Residue changes in a three-helix minibinder against an NTR domain-containing protein

The binder covers a target surface built from one exposed strand, the strand and loop beside it, and the loops near the target's C-terminus. This surface mixes cysteines and other nonpolar side chains with many arginines and lysines. The target is the NTR domain-containing protein of Putridiphycobacter roseus, possibly one domain of it, and the binder is a 67-residue minibinder.

Target sequence: MPMKNVFKSILFVYLLFATSSIYACSCRDRQMKIDSAMFSKSSNEIFLGKVLKIEKEIIKKGYKRKHLRTMRVYTLEVKTNYSLSSEKSVVKIYTSTGNCGINYELGETYLISASNTISKKIGRMSSYCRRNVLERDAYEEISLLNKLVKNNS

Starting binder sequence: GPRYLPDEEFDRLKAEVLEAVRALKAALDASGLSPEEKDDVKEDIFFAARDLSPQGYDDDAIKKALQ

The two are predicted to dock like this:
Amino acid sequence: MPMKNVFKSILFVYLLFATSSIYACSCRDRQMKIDSAMFSKSSNEIFLGKVLKIEKEIIKKGYKRKHLRTMRVYTLEVKTNYSLSSEKSVVKIYTSTGNCGINYELGETYLISASNTISKKIGRMSSYCRRNVLERDAYEEISLLNKLVKNNS
Amino acid sequence: GPRYLPDEEFDRLKAEVLEAVRALKAALDASGLSPEEKDDVKEDIFFAARDLSPQGYDDDAIKKALQ
């Protein structure tokens, strides 16, 4: 396929994306508490994590590594692994530095819903639109998740 | 804070973004780019779609469309 056709297609779709920018950082208008349906989706990586460190990272990514993306990065101790794709006891959560970025407090423990990206450099992400709640405010969800994990064992 | 959309509007926005991702994937598949270059472009498409699509637990469709 000629490169001109590829560029024309990319430009057209990029313009469609640009016209949709007014919807940036939009969430579903409903309660997002973690339930069995969310637990069953492999793309939903759910865990209890204690925040150990908060950083900003500048990451080179994309075609020919021409794109720089500043991310906020949380390092968390995994207190309870409900559906992480990794058995590591420490994981990183990436988030936007803008309005959609999730804010965690150092030393606090959260019930977190995250998802992997397709990037080798930008790992699991979470956002304000995903369920993130202090452990002390998540007793019902934690009780459900404990039951679901036992049923799968 | 984020803007909250009814499910119908959210699903409509996701469908529009997903259609655009599929069109970009088709163009990428027809390109002469190497597998490594294609993976880098897929990364660009994924993050552009994430920036435009409402952030939520429903990222699976975008990931699947780029496989």
């Amino acid at each position: 396929m000629p490169m001109k056709n590829v560029f024309k297609s990319i430009l057209f779709v990029y313009l469609l994306f640009a016209t949709s920018s007014i919807y940036a950082c939009s969430c579903r208008d409903r309660q997002m508490k973690i339930d069995s349906a969310m637990f069953s989706k492999s793309s939903n990586e759910i865990f209890l994590g204690k925040v150990l460190k908060i950083e900003k990272e500048i990451i080179k990514k994309g075609y020919k590594r021409k794109h720089l993306r500043t991310m906020r990065v949380y390092t968390l101790e995994v207190k309870t692994n409900y559906s992480l794709s990794s058995e590591k006891s420490v994981v990183k959560i990436y988030t936007s530095t803008g309005n959609c970025g999730i804010n965690y407090e150092l030393g606090e423990t959260y019930l977190i819903s995250a998802s992997n990206t397709i990037s080798k450099k930008i790992g699991r992400m979470s956002s304000y639109c995903r369920r993130n709640v202090l452990e002390r405010d998540a007793y019902e969800e934690i009780s459900l998740l404990n039951k679901l994990v036992k049923n799968n064992s | 804070g984020p803007r909250y959309l009814p499910d119908e509007e959210f699903d409509r926005l996701k469908a529009e973004v997903l259609e655009a991702v599929r069109a970009l994937k088709a163009a990428l598949d027809a390109s002469g780019l190497s597998p490594e270059e294609k993976d880098d472009v897929k990364e660009d498409i994924f993050f552009a779609a994430r920036d435009l699509s409402p952030q939520g637990y429903d990222d699976d469709a975008i990931k699947k469309a780029l496989q």

In the starting design, binder residues Arg3 to Leu5 form a strand that pairs with the target's Cys25 to Asp29. On the binder's first helix, Asp7 and Asp11 face the target's Arg28 and Arg30, and Phe10 lies against Cys27 and Arg28. The second helix sets Phe46 and Phe47 against the target's Lys61, Thr117, Ile118 and Met125. The loop from Ser53 to Tyr57 and the third helix complete the contact. The structures and the binding outcomes below all come from a predictive model, and none has been measured. Each mutant is compared with the reference, the best design up to that point.

1. The p.Pro2Tyr mutant of this binder is predicted to bind the target far less tightly than the reference, which stays unchanged. Pro2 lies in the loop before the binder's strand and touches the target's Cys25, Cys27 and Tyr128. With Tyr2, the model finds no reliable placement at the site. A plausible reason is size: the large aromatic side chain may not fit where the compact proline does.

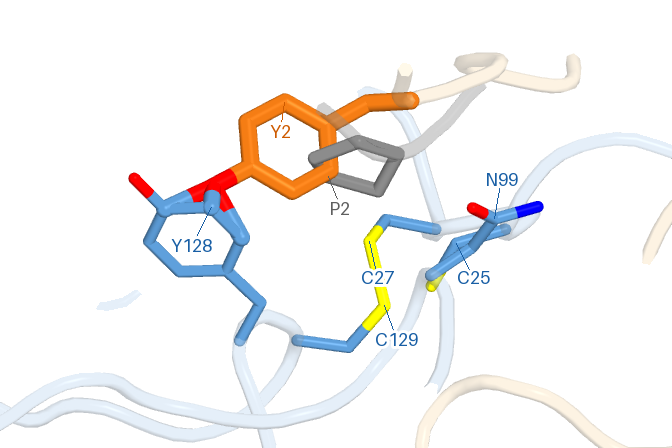
Close-up of p.Pro2Tyr with the old side chain in gray, the new one in orange and the target's Cys25, Cys27, Asn99, Tyr128 and Cys129 in blue. In every panel, a dashed line is a polar contact in that particular model; some don't hold up in repeat predictions, and the text doesn't count them.

2. As a result of p.Pro6Arg + p.Gln55Glu, predicted affinity holds at about the same level, and the reference is kept. Residue 6 only grazes the target's Asp29 before and after. Gln55, in the loop before the third helix, gives up its backbone pairing with the target's Ser26 and its hydrogen bond to Ser127, and Glu55 lies lightly near Arg28, Cys129 and Arg130. Binder Pro54 moves from Ser26 to Cys100 and Cys129, which may offset the loss. The two changes are not separated.

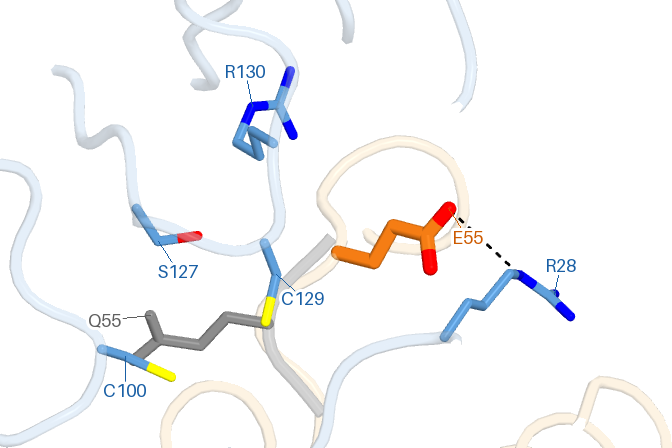
Close-up of p.Gln55Glu with the target's Arg28, Cys100, Ser127, Cys129 and Arg130.

3. Carrying p.Val21His, the binder is, in relation to the reference, predicted to be about unchanged in binding, and the change is not carried forward. Residue 21 sits on the first helix and has no lasting target contact with either side chain. The whole pose nevertheless shifts: binder Glu37 and Asp40 leave the target's Tyr63 and Gly62, while Phe10 gains Ser26. The contacts do not show why the pose moves.

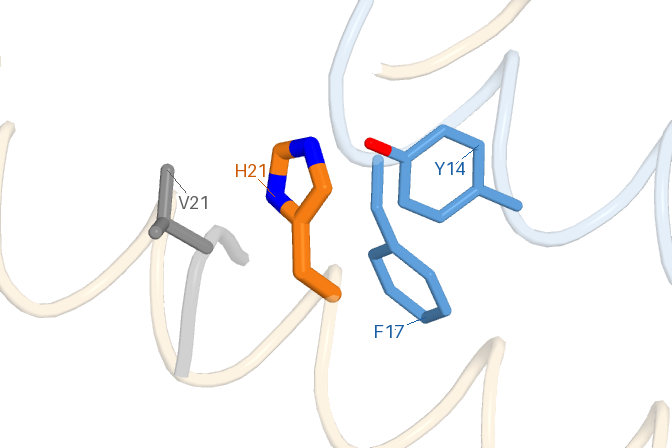
Close-up of p.Val21His with the target's Tyr14 and Phe17.

4. The p.Phe46Tyr mutant is predicted to bind the target more tightly than the reference, and it becomes the new reference. On the second helix, Phe46 and Tyr46 both lie against the target's Thr117 and Ile118. Binder Glu43 loses its contact with Lys61 and its hydrogen bond to the backbone of Gly62, so the contact list alone does not explain the gain. The added hydroxyl probably suits this partly polar surface, while the ring is retained.

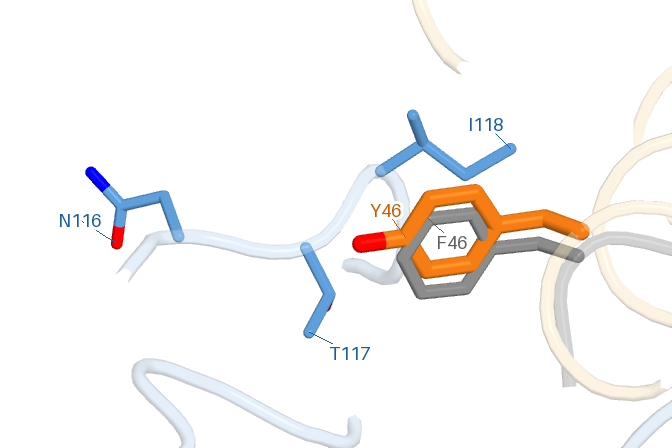
Close-up of p.Phe46Tyr with the target's Asn116, Thr117 and Ile118.

5. As a result of p.Leu5Phe + p.Ala30Met, predicted affinity decreases, and the reference is kept. Leu5, in the binder's strand, rests on the target's Ser26 and exchanges backbone hydrogen bonds with Cys27 and Asp29. Phe5 retains only slight contact with Arg28 and Asp29. Residue 30, on the first helix, has no steady contact in either form. The bulkier ring may disturb the strand pairing, but the pair of changes leaves the cause unproven.

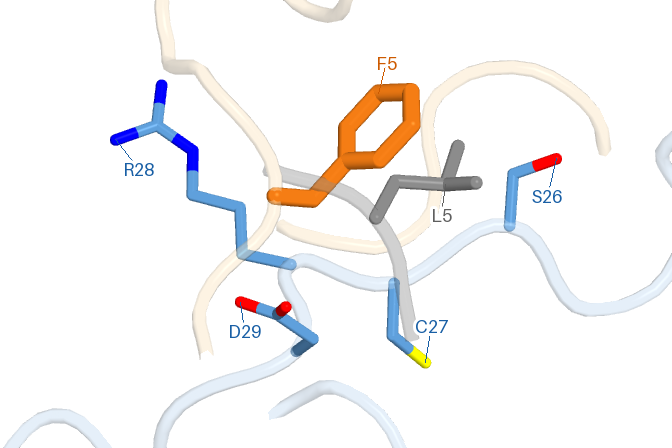
Close-up of p.Leu5Phe with the target's Ser26, Cys27, Arg28 and Asp29.

6. Carrying p.Phe10Asp + p.Tyr57Leu, the binder is, in relation to the reference, predicted to be severely impaired in binding, and neither change is kept. Phe10, on the first helix, covers the target's Cys27 and Arg28; Tyr57, in the loop before the third helix, covers Met32, Met38 and Arg130. The mutant has no dependable placement. Both changes remove an aromatic ring from the interface, which may explain the loss, though the share of each is unknown.

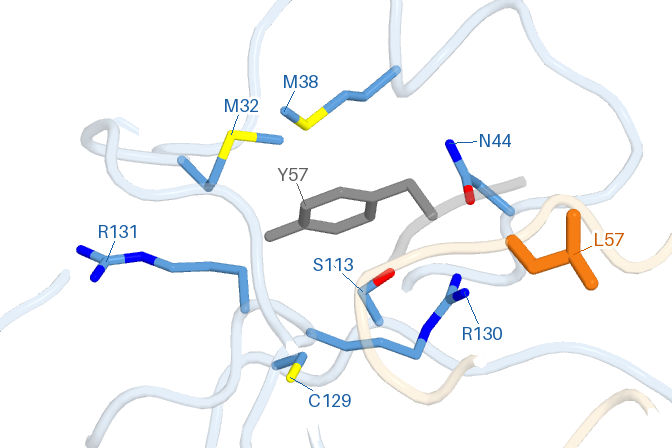
Close-up of p.Tyr57Leu, laid onto the earlier design's pose, with the target's Met32, Met38, Asn44, Ser113, Cys129, Arg130 and Arg131.

7. The p.Arg3Ser + p.Leu52Glu mutant is predicted to bind the target less tightly than the reference, which stands. In the strand, Ser3 keeps the backbone hydrogen bonds that Arg3 makes with the target's Cys25 and Cys27. At the end of the second helix, Leu52 touches Phe17, Ser20 and Ser21, whereas Glu52 keeps only Phe17. Binder Tyr57 also leaves Met32. An acid is less suited than leucine to a nonpolar neighbor, but this mutant cannot separate that effect from the loss of Arg3.

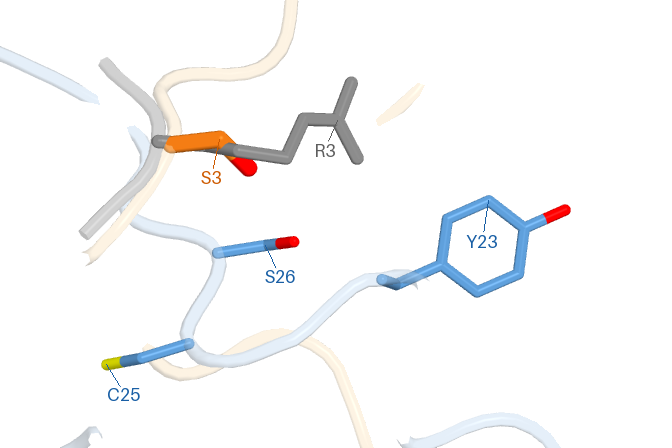
Close-up of p.Arg3Ser, from the mutant that also carries p.Leu52Glu, with the target's Tyr23, Cys25 and Ser26.

8. As a result of p.Arg3Ser alone, predicted affinity decreases, and the reference does not change. The backbone pairing with the target's Cys25 and Cys27 again survives. Nearby, however, binder Leu5 loses its backbone bond with Asp29, Phe10 leaves Cys27, and Gly56 loses its backbone hydrogen bond to Arg130. The short serine probably supports this edge less well than the long arginine does.

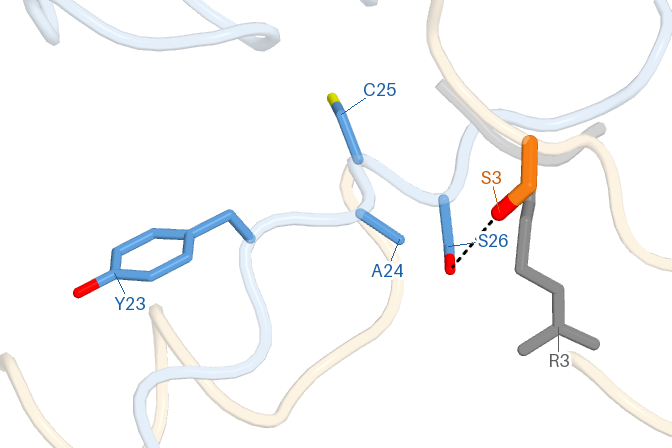
Close-up of p.Arg3Ser as a single change, with the target's Tyr23, Ala24, Cys25 and Ser26.

9. Carrying p.Leu52Ala, the binder is, in relation to the reference, predicted to be about unchanged in binding, and the change is not adopted. Leu52 touches the target's Phe17, Ser20 and Ser21; the smaller Ala52 merely brushes Thr19, Ser20 and Tyr23. Elsewhere, binder Asp59 gains a hydrogen bond to Ser115. The bulk of Leu52 therefore seems to contribute little.

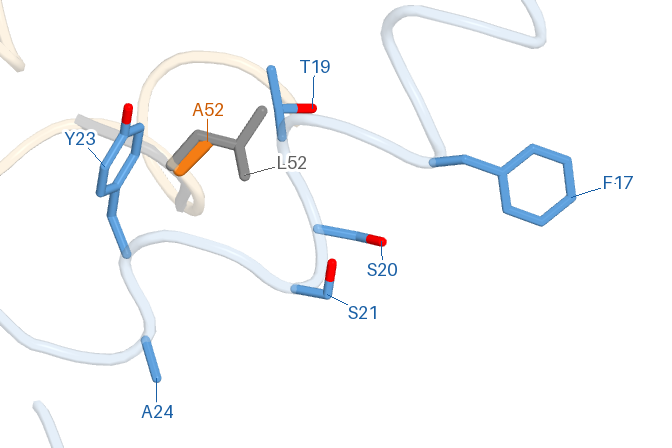
Close-up of p.Leu52Ala with the target's Phe17, Thr19, Ser20, Ser21, Tyr23 and Ala24.

10. The p.Leu33Ile + p.Arg50Lys mutant is predicted to bind the target less tightly than the reference, which is retained. Leu33, in the loop after the first helix, touches the target's Tyr63, and Ile33 does not. Arg50, on the second helix, hydrogen-bonds to Ser115 and covers Met125, while Lys50 makes only a weak approach to Ser115. Binder Asp44 also loses its salt bridge with Lys61. Lysine keeps the charge but has fewer hydrogen-bonding groups, a possible reason that the double change leaves untested.

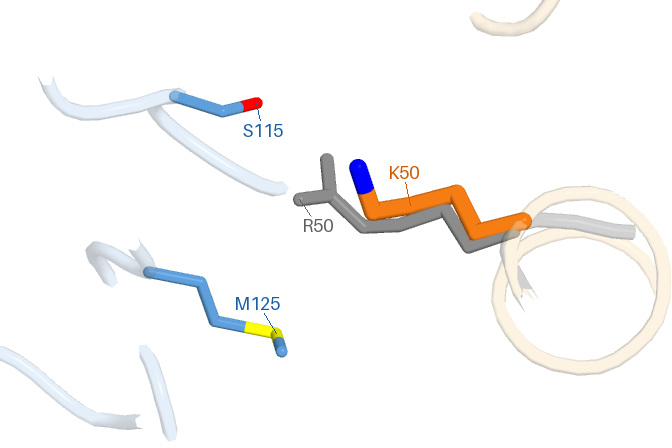
Close-up of p.Arg50Lys with the target's Ser115 and Met125.

11. As a result of p.Tyr4Asn, predicted affinity decreases, and the reference is kept. Tyr4, in the binder's strand, lies against the target's Cys27 and Asp29; Asn4 turns up against Arg28 instead. Binder Pro2 leaves Cys27, Leu5 loses its backbone bond with Asp29, and Asp7 loses its salt bridge with Arg30. Asparagine is small and polar, and probably covers this strand poorly.

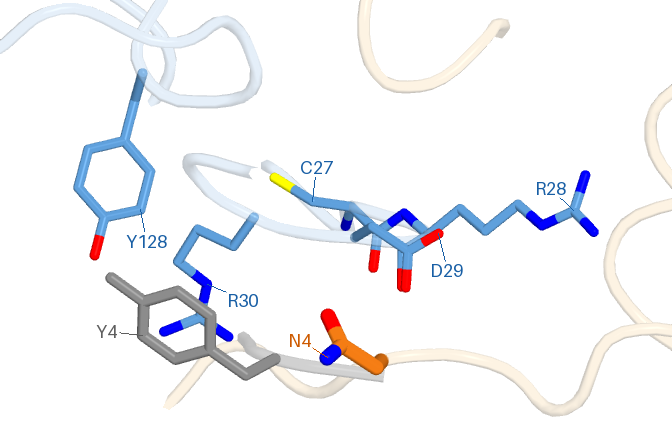
Close-up of p.Tyr4Asn with the target's Cys27, Arg28, Asp29, Arg30 and Tyr128.

12. Carrying p.Tyr4Leu, the binder is, in relation to the reference, predicted to be improved in binding, and it becomes the new reference. Leu4 keeps contact with the target's Asp29 but not with Cys27, and binder Lys14 comes near the like-charged Arg28. These contacts do not account for the gain. Together with the asparagine result, it suggests that position 4 favors a nonpolar side chain and does not need a ring.

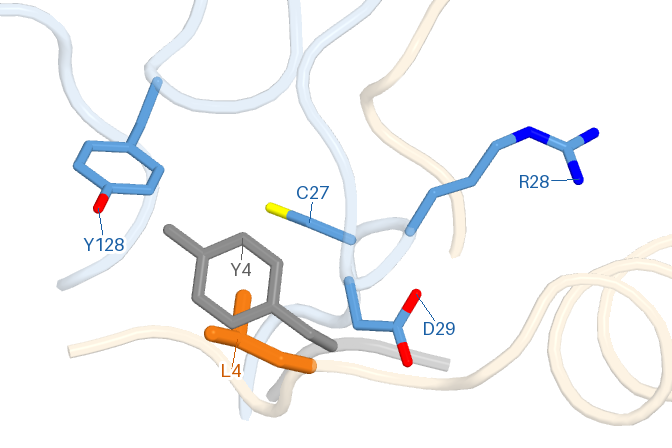
Close-up of p.Tyr4Leu with the target's Cys27, Arg28, Asp29 and Tyr128.

13. The p.Gly56Ser mutant is predicted to bind the target about as tightly as the reference, which remains in place. Gly56, in the loop before the third helix, makes a backbone hydrogen bond to the target's Arg130. Ser56 loses it and keeps only marginal contact with the same residue. This single bond seems to carry little weight.

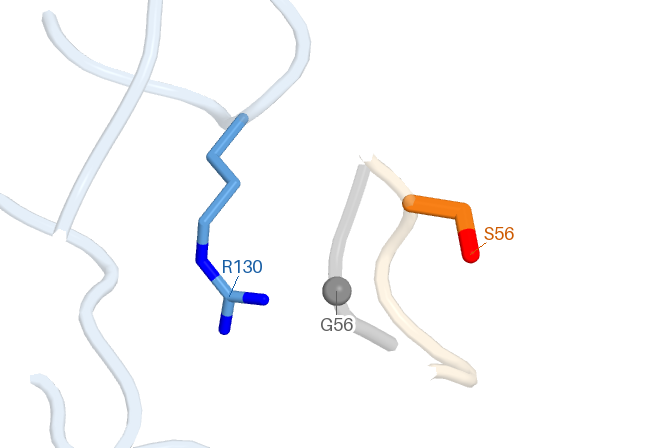
Close-up of p.Gly56Ser with the target's Arg130.

14. As a result of p.Ser31Trp, predicted affinity holds at about the same level, and the change is set aside. Residue 31 is at the end of the first helix and has no stable target contact as serine or as tryptophan. A large aromatic side chain probably has little to act on here.

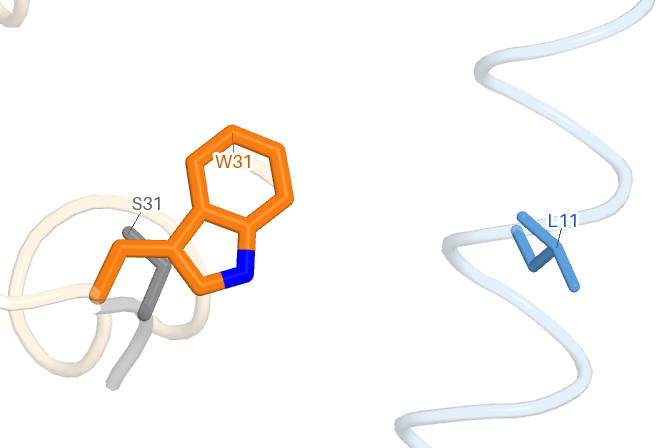
Close-up of p.Ser31Trp with the target's Leu11.

15. Carrying p.Ser53Leu, the binder is, in relation to the reference, predicted to be about unchanged in binding, and the change is not carried forward. Ser53, just after the second helix, has a faint contact with the target's Ser26, and Leu53 has no steady one. Binder Arg50 gains a hydrogen bond to the backbone of Asn116, and Leu52 gains backbone pairing with Ser26, while Asp58 loses its salt bridge with Lys41. These gains and losses may balance.

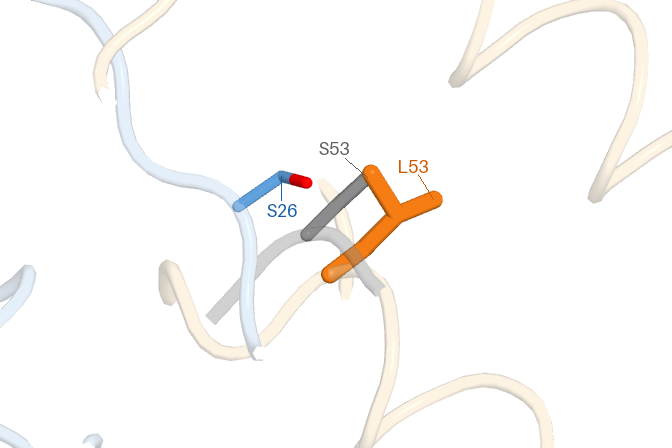
Close-up of p.Ser53Leu as a single change, with the target's Ser26.

16. The p.Lys64Arg mutant is predicted to bind the target about as tightly as the reference, which is kept. Residue 64, on the third helix, has no lasting target contact in either form, and the change preserves its positive charge. Binder Tyr57 gains the target's Lys41 and Asn44, without a predicted benefit.

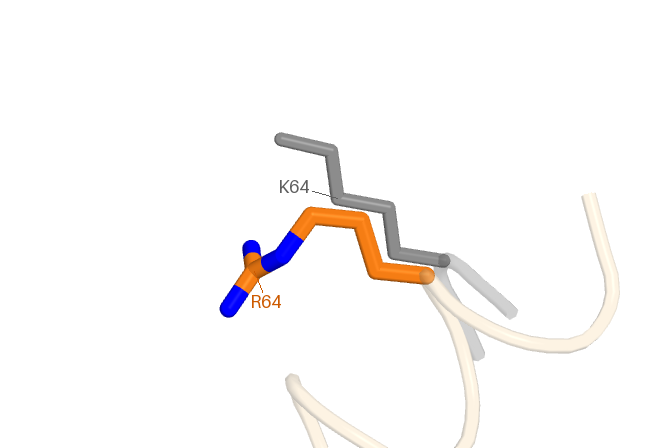
Close-up of p.Lys64Arg, with no target residue near enough to be drawn.

17. As a result of p.Ser53Leu + p.Asp58Val, predicted affinity increases by a large margin, and this mutant becomes the new reference. Leu53 now rests on the target's Ser26. Val58, on the third helix, touches nothing steadily, and the salt bridge from Asp58 to Lys41 is gone. Binder Pro2 gains Cys100, and Arg50 gains the backbone of Asn116. Since p.Ser53Leu alone leaves binding level, the gain seems to require p.Asp58Val, by itself or combined with Leu53. The contacts do not settle which.

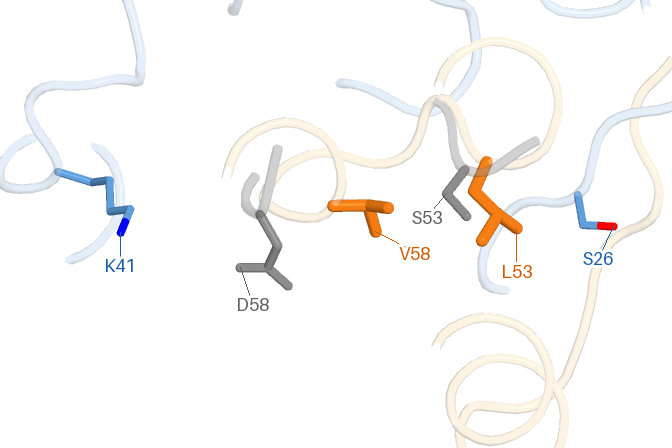
Close-up of p.Ser53Leu + p.Asp58Val with the target's Ser26 and Lys41.

18. Carrying p.Arg3Trp + p.Leu28Lys, the binder is, in relation to the reference, predicted to be severely impaired in binding, and the reference stands. Arg3 pairs through its backbone with the target's Cys25 and Cys27, and also hydrogen-bonds to Ser26. Leu28, on the first helix, has no steady target contact. The mutant cannot be placed with any confidence. A bulky, uncharged tryptophan may fit the strand badly, but the contribution of Lys28 remains open.

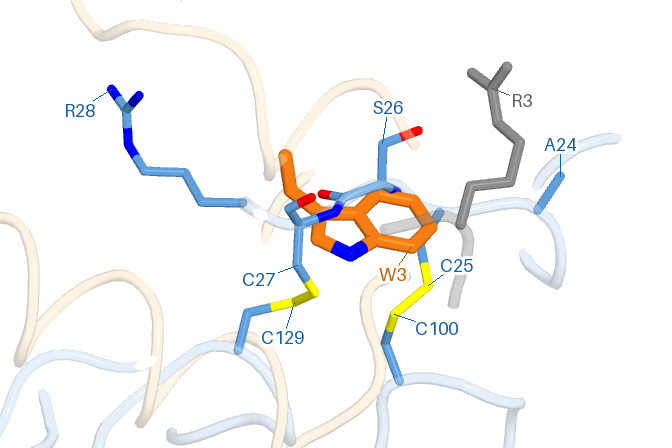
Close-up of p.Arg3Trp, laid onto the earlier design's pose, with the target's Ala24, Cys25, Ser26, Cys27, Arg28, Cys100 and Cys129.

19. The p.Ser31Tyr mutant is predicted to bind the target about as tightly as the reference, which is unchanged. Tyr31, like Ser31, makes no durable contact with the target. Binder Leu52 gains the target's Tyr23, to no visible effect on the prediction. As with tryptophan, an added ring at this position appears to find no partner.

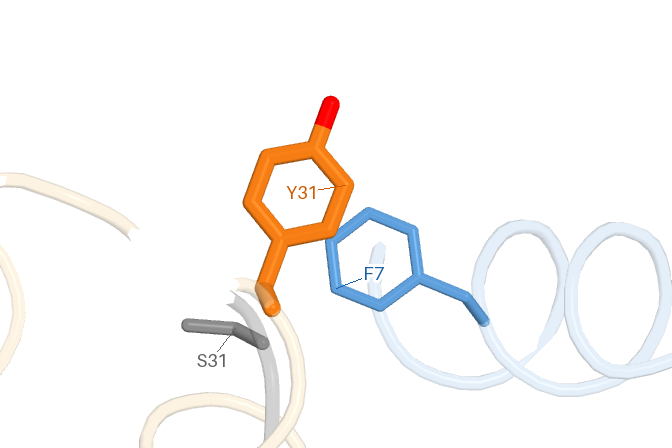
Close-up of p.Ser31Tyr with the target's Phe7.

The best design overall is the p.Ser53Leu + p.Asp58Val mutant, which also carries p.Phe46Tyr and p.Tyr4Leu. It is predicted to bind far more tightly than the starting design.

Final binder sequence: GPRLLPDEEFDRLKAEVLEAVRALKAALDASGLSPEEKDDVKEDIYFAARDLLPQGYVDDAIKKALQ

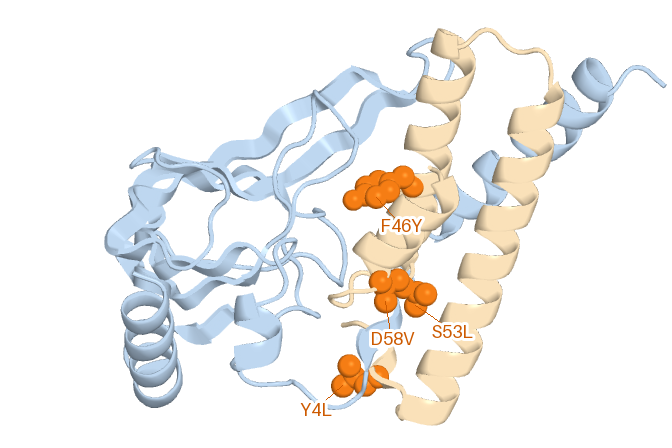
The whole final complex, with the target in pale blue, the binder in pale orange and the side chains that differ from the start as orange spheres.

What this target wants from a binder, as far as the predictions show, is first a well-paired edge strand. They favor Arg3 over serine, a nonpolar residue at position 4 (leucine over tyrosine, and tyrosine over asparagine), and compact Pro2 over tyrosine. Leu5 pairs well, and phenylalanine there is suspect, though it was tried only alongside another change. The target's Arg28 and Arg30 call for acids, which Asp7 and Asp11 supply in the final model.

On the second helix, the predictions favor tyrosine over phenylalanine at position 46, where an aromatic ring meets Thr117 and Ile118. Phe47 fills the neighboring nonpolar surface around Ile122 and Met125, and Asp44 and Asp51 pair with the target's Lys61 and Arg69; these three positions were never varied. Arg50 reaches Ser115, Asn116 and Met125, and lysine looks like a weaker substitute, again with a second change present. Phe10 and Tyr57 are best left aromatic, since losing both together is predicted to be very harmful.

Position 52 tolerates alanine, and Gly56 tolerates serine. Aromatic residues at position 31 bring no predicted benefit. Leucine at 53 with valine at 58 is favored as a pair, which suggests that a salt bridge to Lys41 from position 58 is dispensable; in the final model, Asp60 still makes one. Overall, the predictions favor protecting the strand and the central aromatic contacts, and they advise against judging a change by its number of contacts alone.